The starting design was a 68-residue minibinder that laid two helices against a largely helical surface of its target, an endopeptidase from Alcaligenaceae, or possibly one domain of it.

The target sequence was: MTSGHDPLDLLGQERTEAEKAEEERLAREREKSDLCVVMGSKEGRRVVWRLLEQAGIHRISFVPGDPLATAFNEGQRNLGLKLQADVEAASQKRFIDMMREAQEQKERDEQRNADRRNRSAE

The binder began as: RRRLREFLERFDEARERFLERLKANGETPDDVIAASEKFNKAFFSYFLRVLRDDDDDDDDDDFLALFA

Here is the predicted structure of the unmutated complex.
């Protein structure tokens, strides 16, 4: 017999903690599942790559004469870098696929530009 | 697909309005960094759910309204 039976303390806390833990567990599983689904297709990988580019992870944040725009770009870049890390953590294989596909697209774009120059130089 | 392209365009507009609001409110650079991180975190989380083929298009309007 436990004289420590406190309805406010035991019953409410146990139920609330279990509900919170279950919600957190489901949220983590859902985030992993969402990211895996997105990275599982070429279209999803292309979209994630576009988000990383828009976040400016390959560019500097500085906007001349506009320190608030600079700060906004810094926040955007910070989240882009975090997204990249989350993608790597969720699936290294799909992250590599995304990088390869982006490089292939860049090479196709460069070939189109070279073809355009050659036609002009004709 | 088409929903994603339309959402990205509306997101860019919402982003510009949000930055303009932060400037009008006289936010400091540190506060703007924090607001930008929150804005983009909310966007990435929502965007990943949209790519999962969410059936409710009204959610886009509700989401973007948070930053109008």
């Amino acid at each position: 017999m436990t004289s420590g039976h406190d309805p406010l303390d035991l019953l409410g806390q146990e139920r609330t903690e279990a509900e919170k833990a279950e919600e957190e567990r489901l949220a983590r599983e859902r985030e992993k599942s969402d990211l895996c689904v997105v990275m599982g297709s070429k279209e999803g990988r292309r979209v994630v790559w576009r988000l990383l580019e828009q976040a400016g992870i390959h560019r500097i944040s500085f906007v001349p004469g506009d320190p608030l725009a600079t700060a906004f770009n810094e926040g955007q870049r910070n989240l882009g870098l975090k997204l990249q890390a989350d993608v790597e953590a969720a699936s290294q294989k799909r992250f590599i696929d995304m990088m390869r596909e982006a490089q292939e697209q860049k090479e196709r774009d460069e070939q189109r530009n070279a073809d355009r120059r050659n036609r002009s130089a004709e | 697909r088409r929903r994603l392209r339309e959402f990205l365009e509306r997101f860019d507009e919402a982003r510009e309005r949000f930055l303009e609001r932060l400037k009008a409110n006289g936010e400091t650079p540190d506060d703007v960094i924090a607001a930008s991180e929150k804005f983009n975190k909310a966007f990435f989380s929502y965007f990943l759910r949209v790519l999962r083929d969410d059936d409710d298009d009204d959610d886009d309007d509700d989401f973007l309204a948070l930053f109008a």

Every structure and binding effect here was computed, not observed. The binder's first helix and the start of its second gathered around target Leu68 and Phe72. The second helix then ran past target Leu79 and Leu51 to Val38. Salt bridges flanked this mostly hydrophobic strip, joining binder Lys23 to target Asp66 and binder Arg52 to target Asp34. Each round edited the current lead, initially this design, and edits were kept only if they improved on it.

The first round made Arg15Tyr and Lys23Met, and association with the target was predicted to be disfavored relative to the current lead. Binder Arg15 had rested on target Phe72, while Lys23 had paired with target Asp66 and leaned on Leu68. The variant could not be placed reliably. Methionine cannot form a salt bridge, a plausible cost, but either edit could have been responsible.

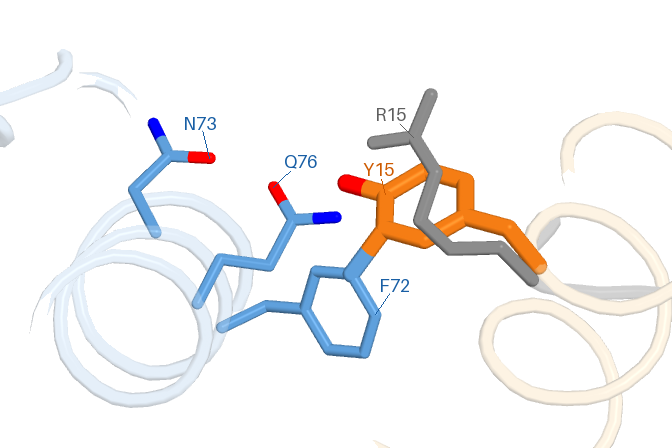
Arg15Tyr is shown with the old side chain in gray, the new one in orange, and target Phe72, Asn73 and Gln76 in blue. Throughout, dashed lines are the polar contacts of just the one model drawn; the text counts only contacts that most of the models share.

As a result of Lys23Arg and Glu37Ser in round two, predicted affinity decreased. Binder Glu37 had lain against target Gly75 and hydrogen-bonded to Asn78. No dependable structure emerged, but serine may have been too short for those contacts, and arginine, although still positive, may have fitted less well beside target Asp66.

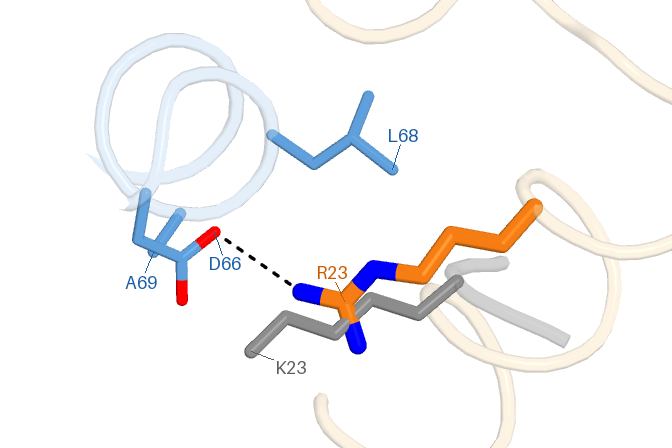
Lys23Arg is shown beside target Asp66, Leu68 and Ala69.

In round three, the modelled grip of the Glu27Met and Glu37Val variant loosened. Binder Glu27, in a loop, had only grazed target Leu68, so position 37 had more to lose: valine has no polar group to offer target Asn78. That remained an inference, since the variant's placement was uncertain.

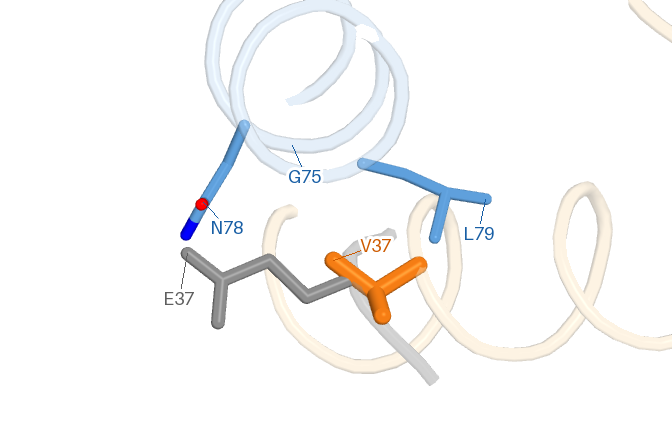
Glu37Val is shown with target Gly75, Asn78 and Leu79.

Round four combined Leu19Met with Lys23Glu, and the expected effect on affinity was detrimental. Binder Leu19 had nestled against target Ala69 and Phe72. The new contacts could not be established, but a glutamate facing target Asp66 would presumably turn attraction into repulsion, whatever the more flexible methionine contributed.

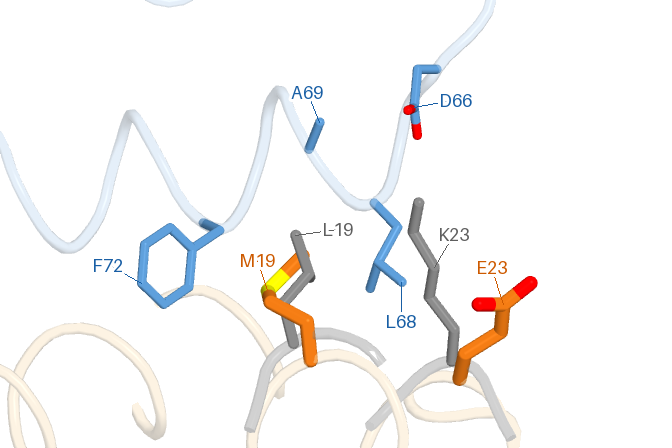
Leu19Met and Lys23Glu appear with target Asp66, Leu68, Ala69 and Phe72.

For the binder carrying Asp12Glu in round five, predicted association was on par with the current lead. Both acids, on the first helix, merely brushed target Gln54. The extra methylene apparently added nothing useful, and the edit was dropped.

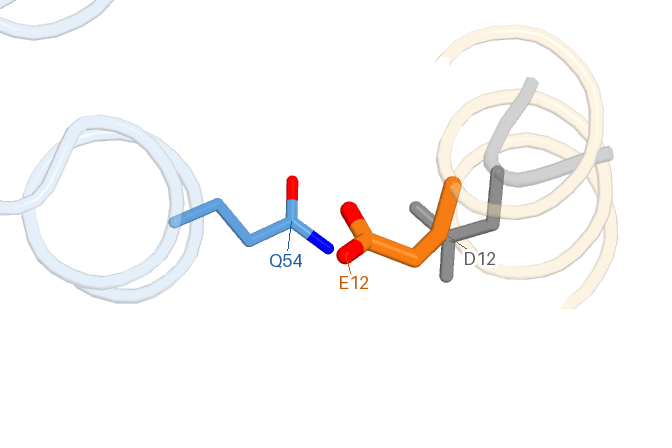
Asp12Glu is shown near target Gln54.

Round six tried Lys23Tyr alone, and computed affinity fell. Tyrosine could in principle cover target Leu68 as the lysine had, but it brings no positive charge for Asp66. Although no trustworthy arrangement was found, this single edit suggested that the lysine's charge or slender shape mattered. The starting design remained the current lead.

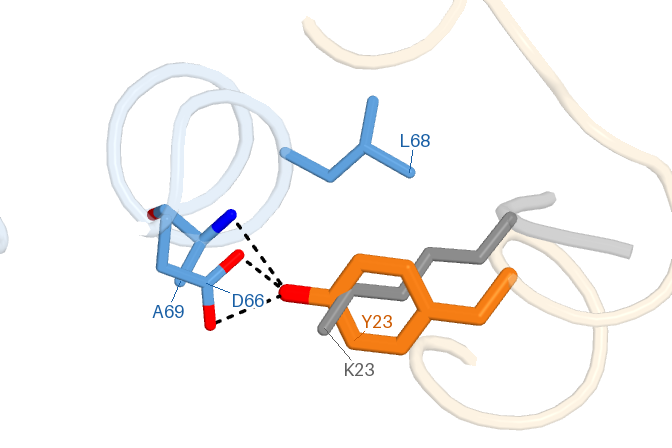
Lys23Tyr is shown with target Asp66, Leu68 and Ala69.

Round seven made Leu8Phe and Phe11Tyr in the first helix, and the predicted grip tightened. Where leucine had only skimmed target Arg50 and Leu51, the broader phenylalanine settled against both and against Gln54. Binder Phe11 had lacked a steady partner, whereas tyrosine, with its added hydroxyl, met target Gln54 and hydrogen-bonded to Gln76. Binder Asp12 also gained a hydrogen bond to target Gln54. Together the edits seemed to engage an underused stretch of the helix, and both were kept.

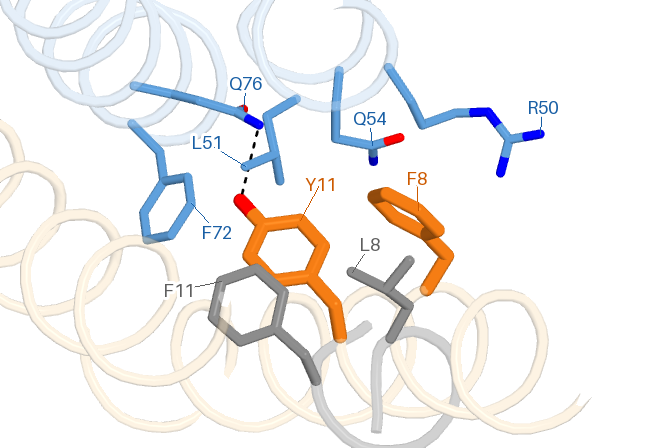
Leu8Phe and Phe11Tyr appear with target Arg50, Leu51, Gln54, Phe72 and Gln76.

In round eight, the computed effect of Phe43Arg on affinity was beneficial. This second-helix position traded hydrophobic contact with target Leu51 for a hydrogen bond to Gln54, whose amide can accept one from arginine. Binder Phe8, Tyr11 and Phe44 gained contact with target Val47, Gln76 and Gly80, respectively, and binder Arg1 no longer sat near the like charge of target Arg46. Binder Leu4 lost its contact with target Val47, and Asp12 its hydrogen bond. The gain may have reflected this wider resettling, and Arg43 joined the current lead.

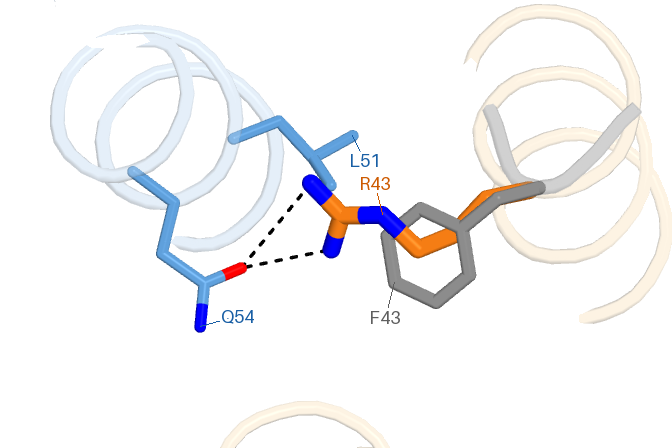
Phe43Arg is shown beside target Leu51 and Gln54.

With Arg1Asp and Arg43Leu in round nine, modelled association was level with the current lead. Binder position 1 gave up a salt bridge to target Glu43, while the new leucine exchanged the hydrogen bond to target Gln54 for contact with Leu51. Several neighboring shifts from the previous round reversed, and binder Phe47 gained contact with target Val47. Gains and losses perhaps cancelled, and neither edit was kept.

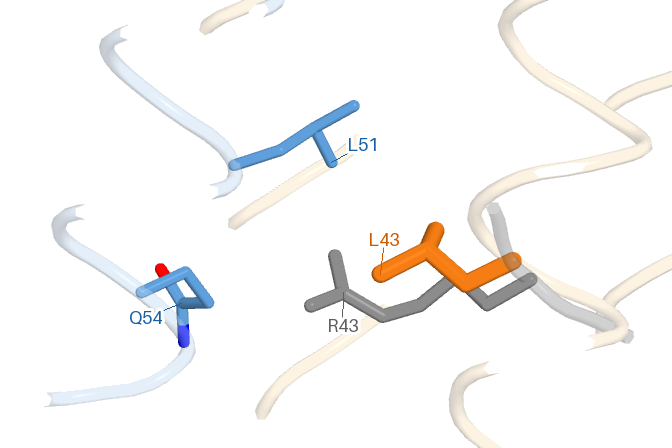
Arg43Leu is shown beside target Leu51 and Gln54.

As a result of Leu19Val and Ser36Val in round ten, predicted affinity dropped sharply. Binder Leu19 had touched target Leu68, Ala69 and Phe72. Binder Ser36 had sat against target Phe72 and Gly75, hydrogen-bonding to the backbone of Phe72 and Gln76. The variant had no well-defined placement, but valine may have been too short at 19, too bulky at 36, or both.

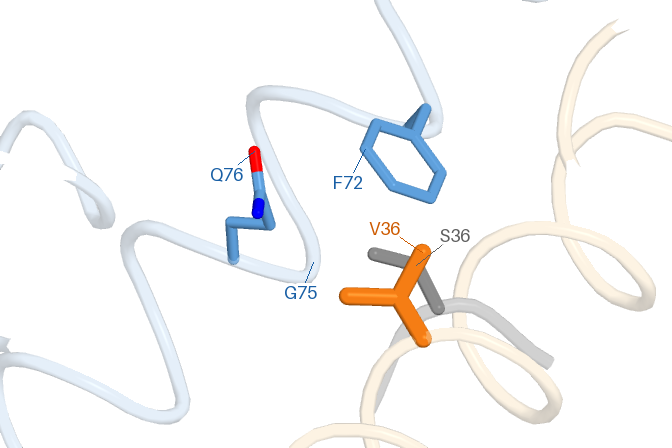
Ser36Val is shown with target Phe72, Gly75 and Gln76.

Round eleven paired Glu27Ile with Asn40Ser, and the computed grip loosened greatly. Binder Glu27 had been marginal, whereas Asn40 had lain against target Gln76 and Leu79 in the middle of the interface. A shorter serine might have left a gap there, though without a reliable structure an effect of isoleucine on the loop could not be excluded.

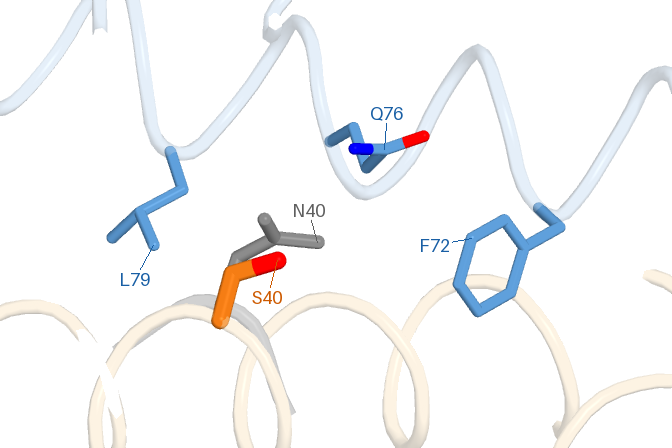
Asn40Ser is shown with target Phe72, Gln76 and Leu79.

Round twelve brought Phe8Asp and Glu27Leu, whose predicted effect on affinity was detrimental. Binder Phe8 had spread across target Val47, Arg50, Leu51 and Gln54. Aspartate instead made a salt bridge to target Arg50 and a hydrogen bond to Gln54, while binder position 27 stayed peripheral. The likeliest reading was that polar links, which must compete with water, did not repay the loss of the ring's packing.

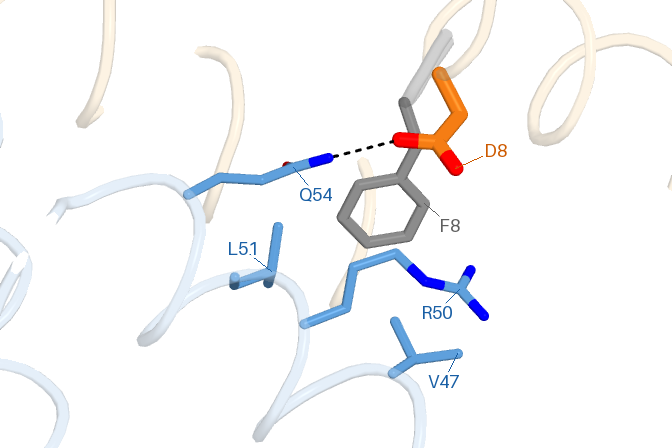
Phe8Asp appears with target Val47, Arg50, Leu51 and Gln54.

For the binder carrying Leu4Phe and Ser36Ala in round thirteen, association was predicted to be favored over the current lead. In the binder's opening loop, phenylalanine rested on target Val47, which leucine had scarcely reached, and binder Phe47 picked up the same residue. Ala36 surrendered serine's hydrogen bonds but stayed against target Phe72 and Gly75. Alanine suits helices and buries no polar group, which may have helped, though the credit could not be divided. Both edits were carried forward.

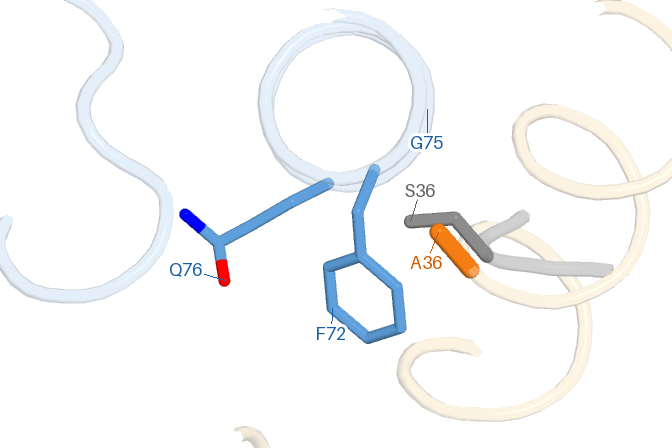
Ser36Ala is shown with target Phe72, Gly75 and Gln76.

Round fourteen made Arg52Asn, and computed affinity held. At this end of the second helix, the salt bridge to target Asp34 gave way to a hydrogen bond with that residue's backbone and a contact with target Val37. It looked like an even exchange, and the current lead kept its arginine.

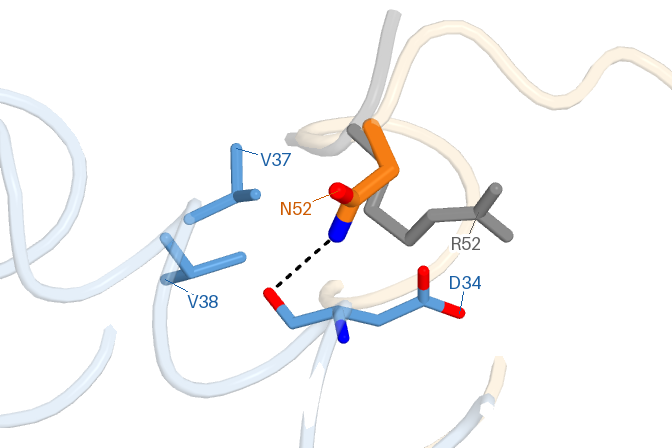
Arg52Asn is shown with target Asp34, Val37 and Val38.

In round fifteen, the modelled grip of the Lys41Glu and Phe47Val variant tightened. Binder position 41 hardly met target Leu79 with either charge. At binder position 47, also in the second helix, valine retained target Leu51 but let go of target Val47, and the binder's own Leu51 lost touch with target Gly44. These contacts did not explain the improvement. Both edits entered the current lead.

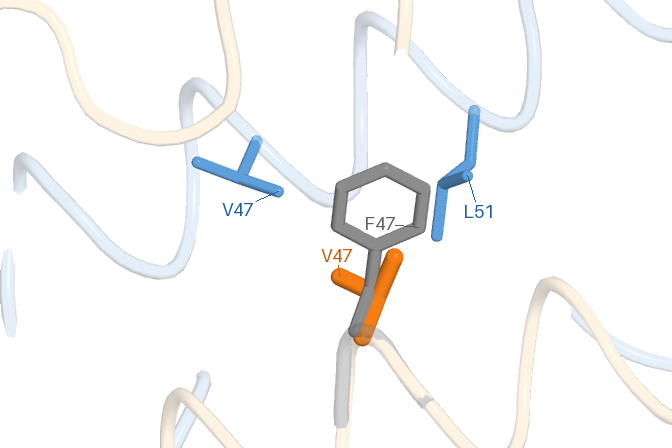
The binder's Phe47Val is shown with target Val47 and Leu51.

Round sixteen tried Ala36Gly, and the expected effect on affinity was severely detrimental. Without its methyl group, the position made only faint contact with target Phe72, Gly75 and Gln76. Binder Tyr11 also lost its packing against target Gln76, and new hydrogen bonds to that residue from binder Arg15 and Asn40 evidently did not compensate. Glycine probably left a cavity, and may also have made the helix less stable.

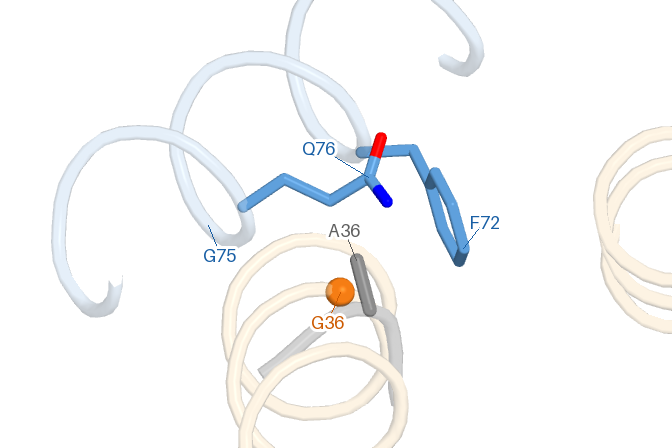
Ala36Gly is shown with target Phe72, Gly75 and Gln76.

With Lys23Arg and Ile33Ala in round seventeen, predicted association was strongly disfavored relative to the current lead. Binder Ile33 had covered target Ala71, and a small target residue probably needs a larger partner to fill the space above it. However, the variant could not be positioned with confidence, and arginine opposite target Asp66 had featured in an earlier loss, so alanine could not take all the blame.

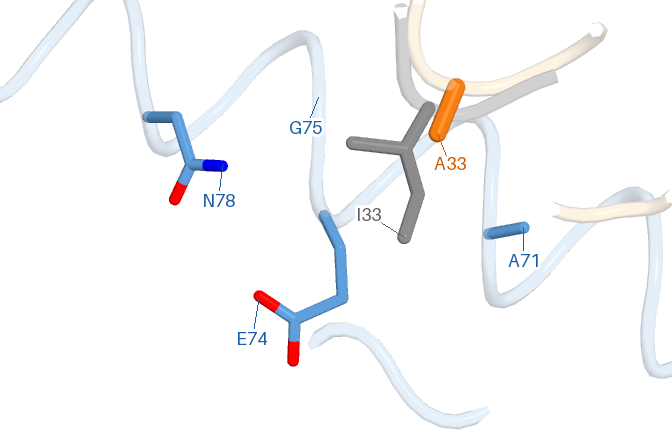
Ile33Ala is shown with target Ala71, Glu74, Gly75 and Asn78, the variant having been laid onto the earlier design's pose.

After Phe18Ile and Val47Ile in round eighteen, predicted affinity was about unchanged. Binder Ile18 still met target Phe72, although binder Leu22 and Phe39 lost touch with it. Meanwhile, the longer Ile47 reached target Val47 as well as Leu51, and binder Phe7 also gained contact with that leucine. Packing gained in one patch may have offset packing lost in the other, and neither edit was kept.

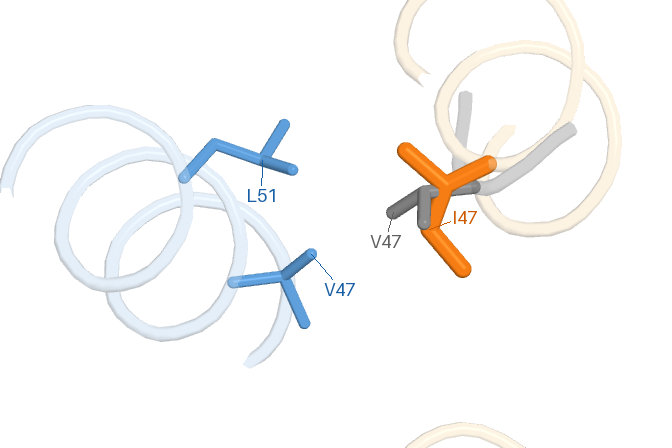
The binder's Val47Ile is shown with target Val47 and Leu51.

The best design overall was therefore the one from round fifteen, carrying Leu4Phe, Leu8Phe, Phe11Tyr, Ser36Ala, Lys41Glu, Phe43Arg and Phe47Val. It was predicted to bind far better than the starting design, with a confidently modelled interface.

Its sequence was: RRRFREFFERYDEARERFLERLKANGETPDDVIAAAEKFNEARFSYVLRVLRDDDDDDDDDDFLALFA

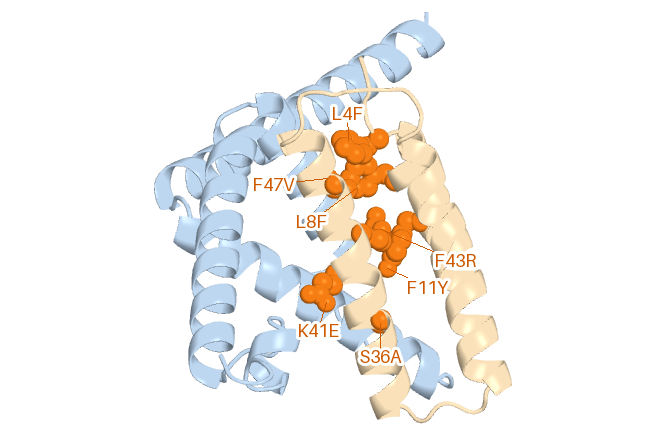
The whole final complex is shown with the target in pale blue, the binder in pale orange, and the side chains that differ from the start as orange spheres.

What the predictions favored was, first, a close hydrophobic fit around target Leu68, Ala71 and Phe72, supplied by binder Phe18, Leu19, Leu22, Pro29, Val32, Ile33 and Phe39, with a small alanine at 36 facing target Gly75. Around target Val47 and Leu51, they favored designs with aromatic rings at binder positions 4 and 8, while a modest aliphatic side chain sufficed at binder position 47. Binder Phe44, Leu48 and Leu51 completed the hydrophobic strip but were never varied.

Among polar side chains, the favored binder set Lys23 against target Asp66, Tyr11 and Asn40 against target Gln76, Glu37 against target Asn78, and Arg43 against target Gln54. Binder positions 12 and 52 tolerated the polar replacements tried.

The predictions argued most directly against glycine at binder position 36 and tyrosine at 23, and every variant that replaced Lys23 fared worse. On the weaker evidence of paired edits, they also discouraged valine at 36, aspartate in place of the ring at 8, hydrophobic replacements for Glu27, and shorter side chains at 19, 33, 37 or 40.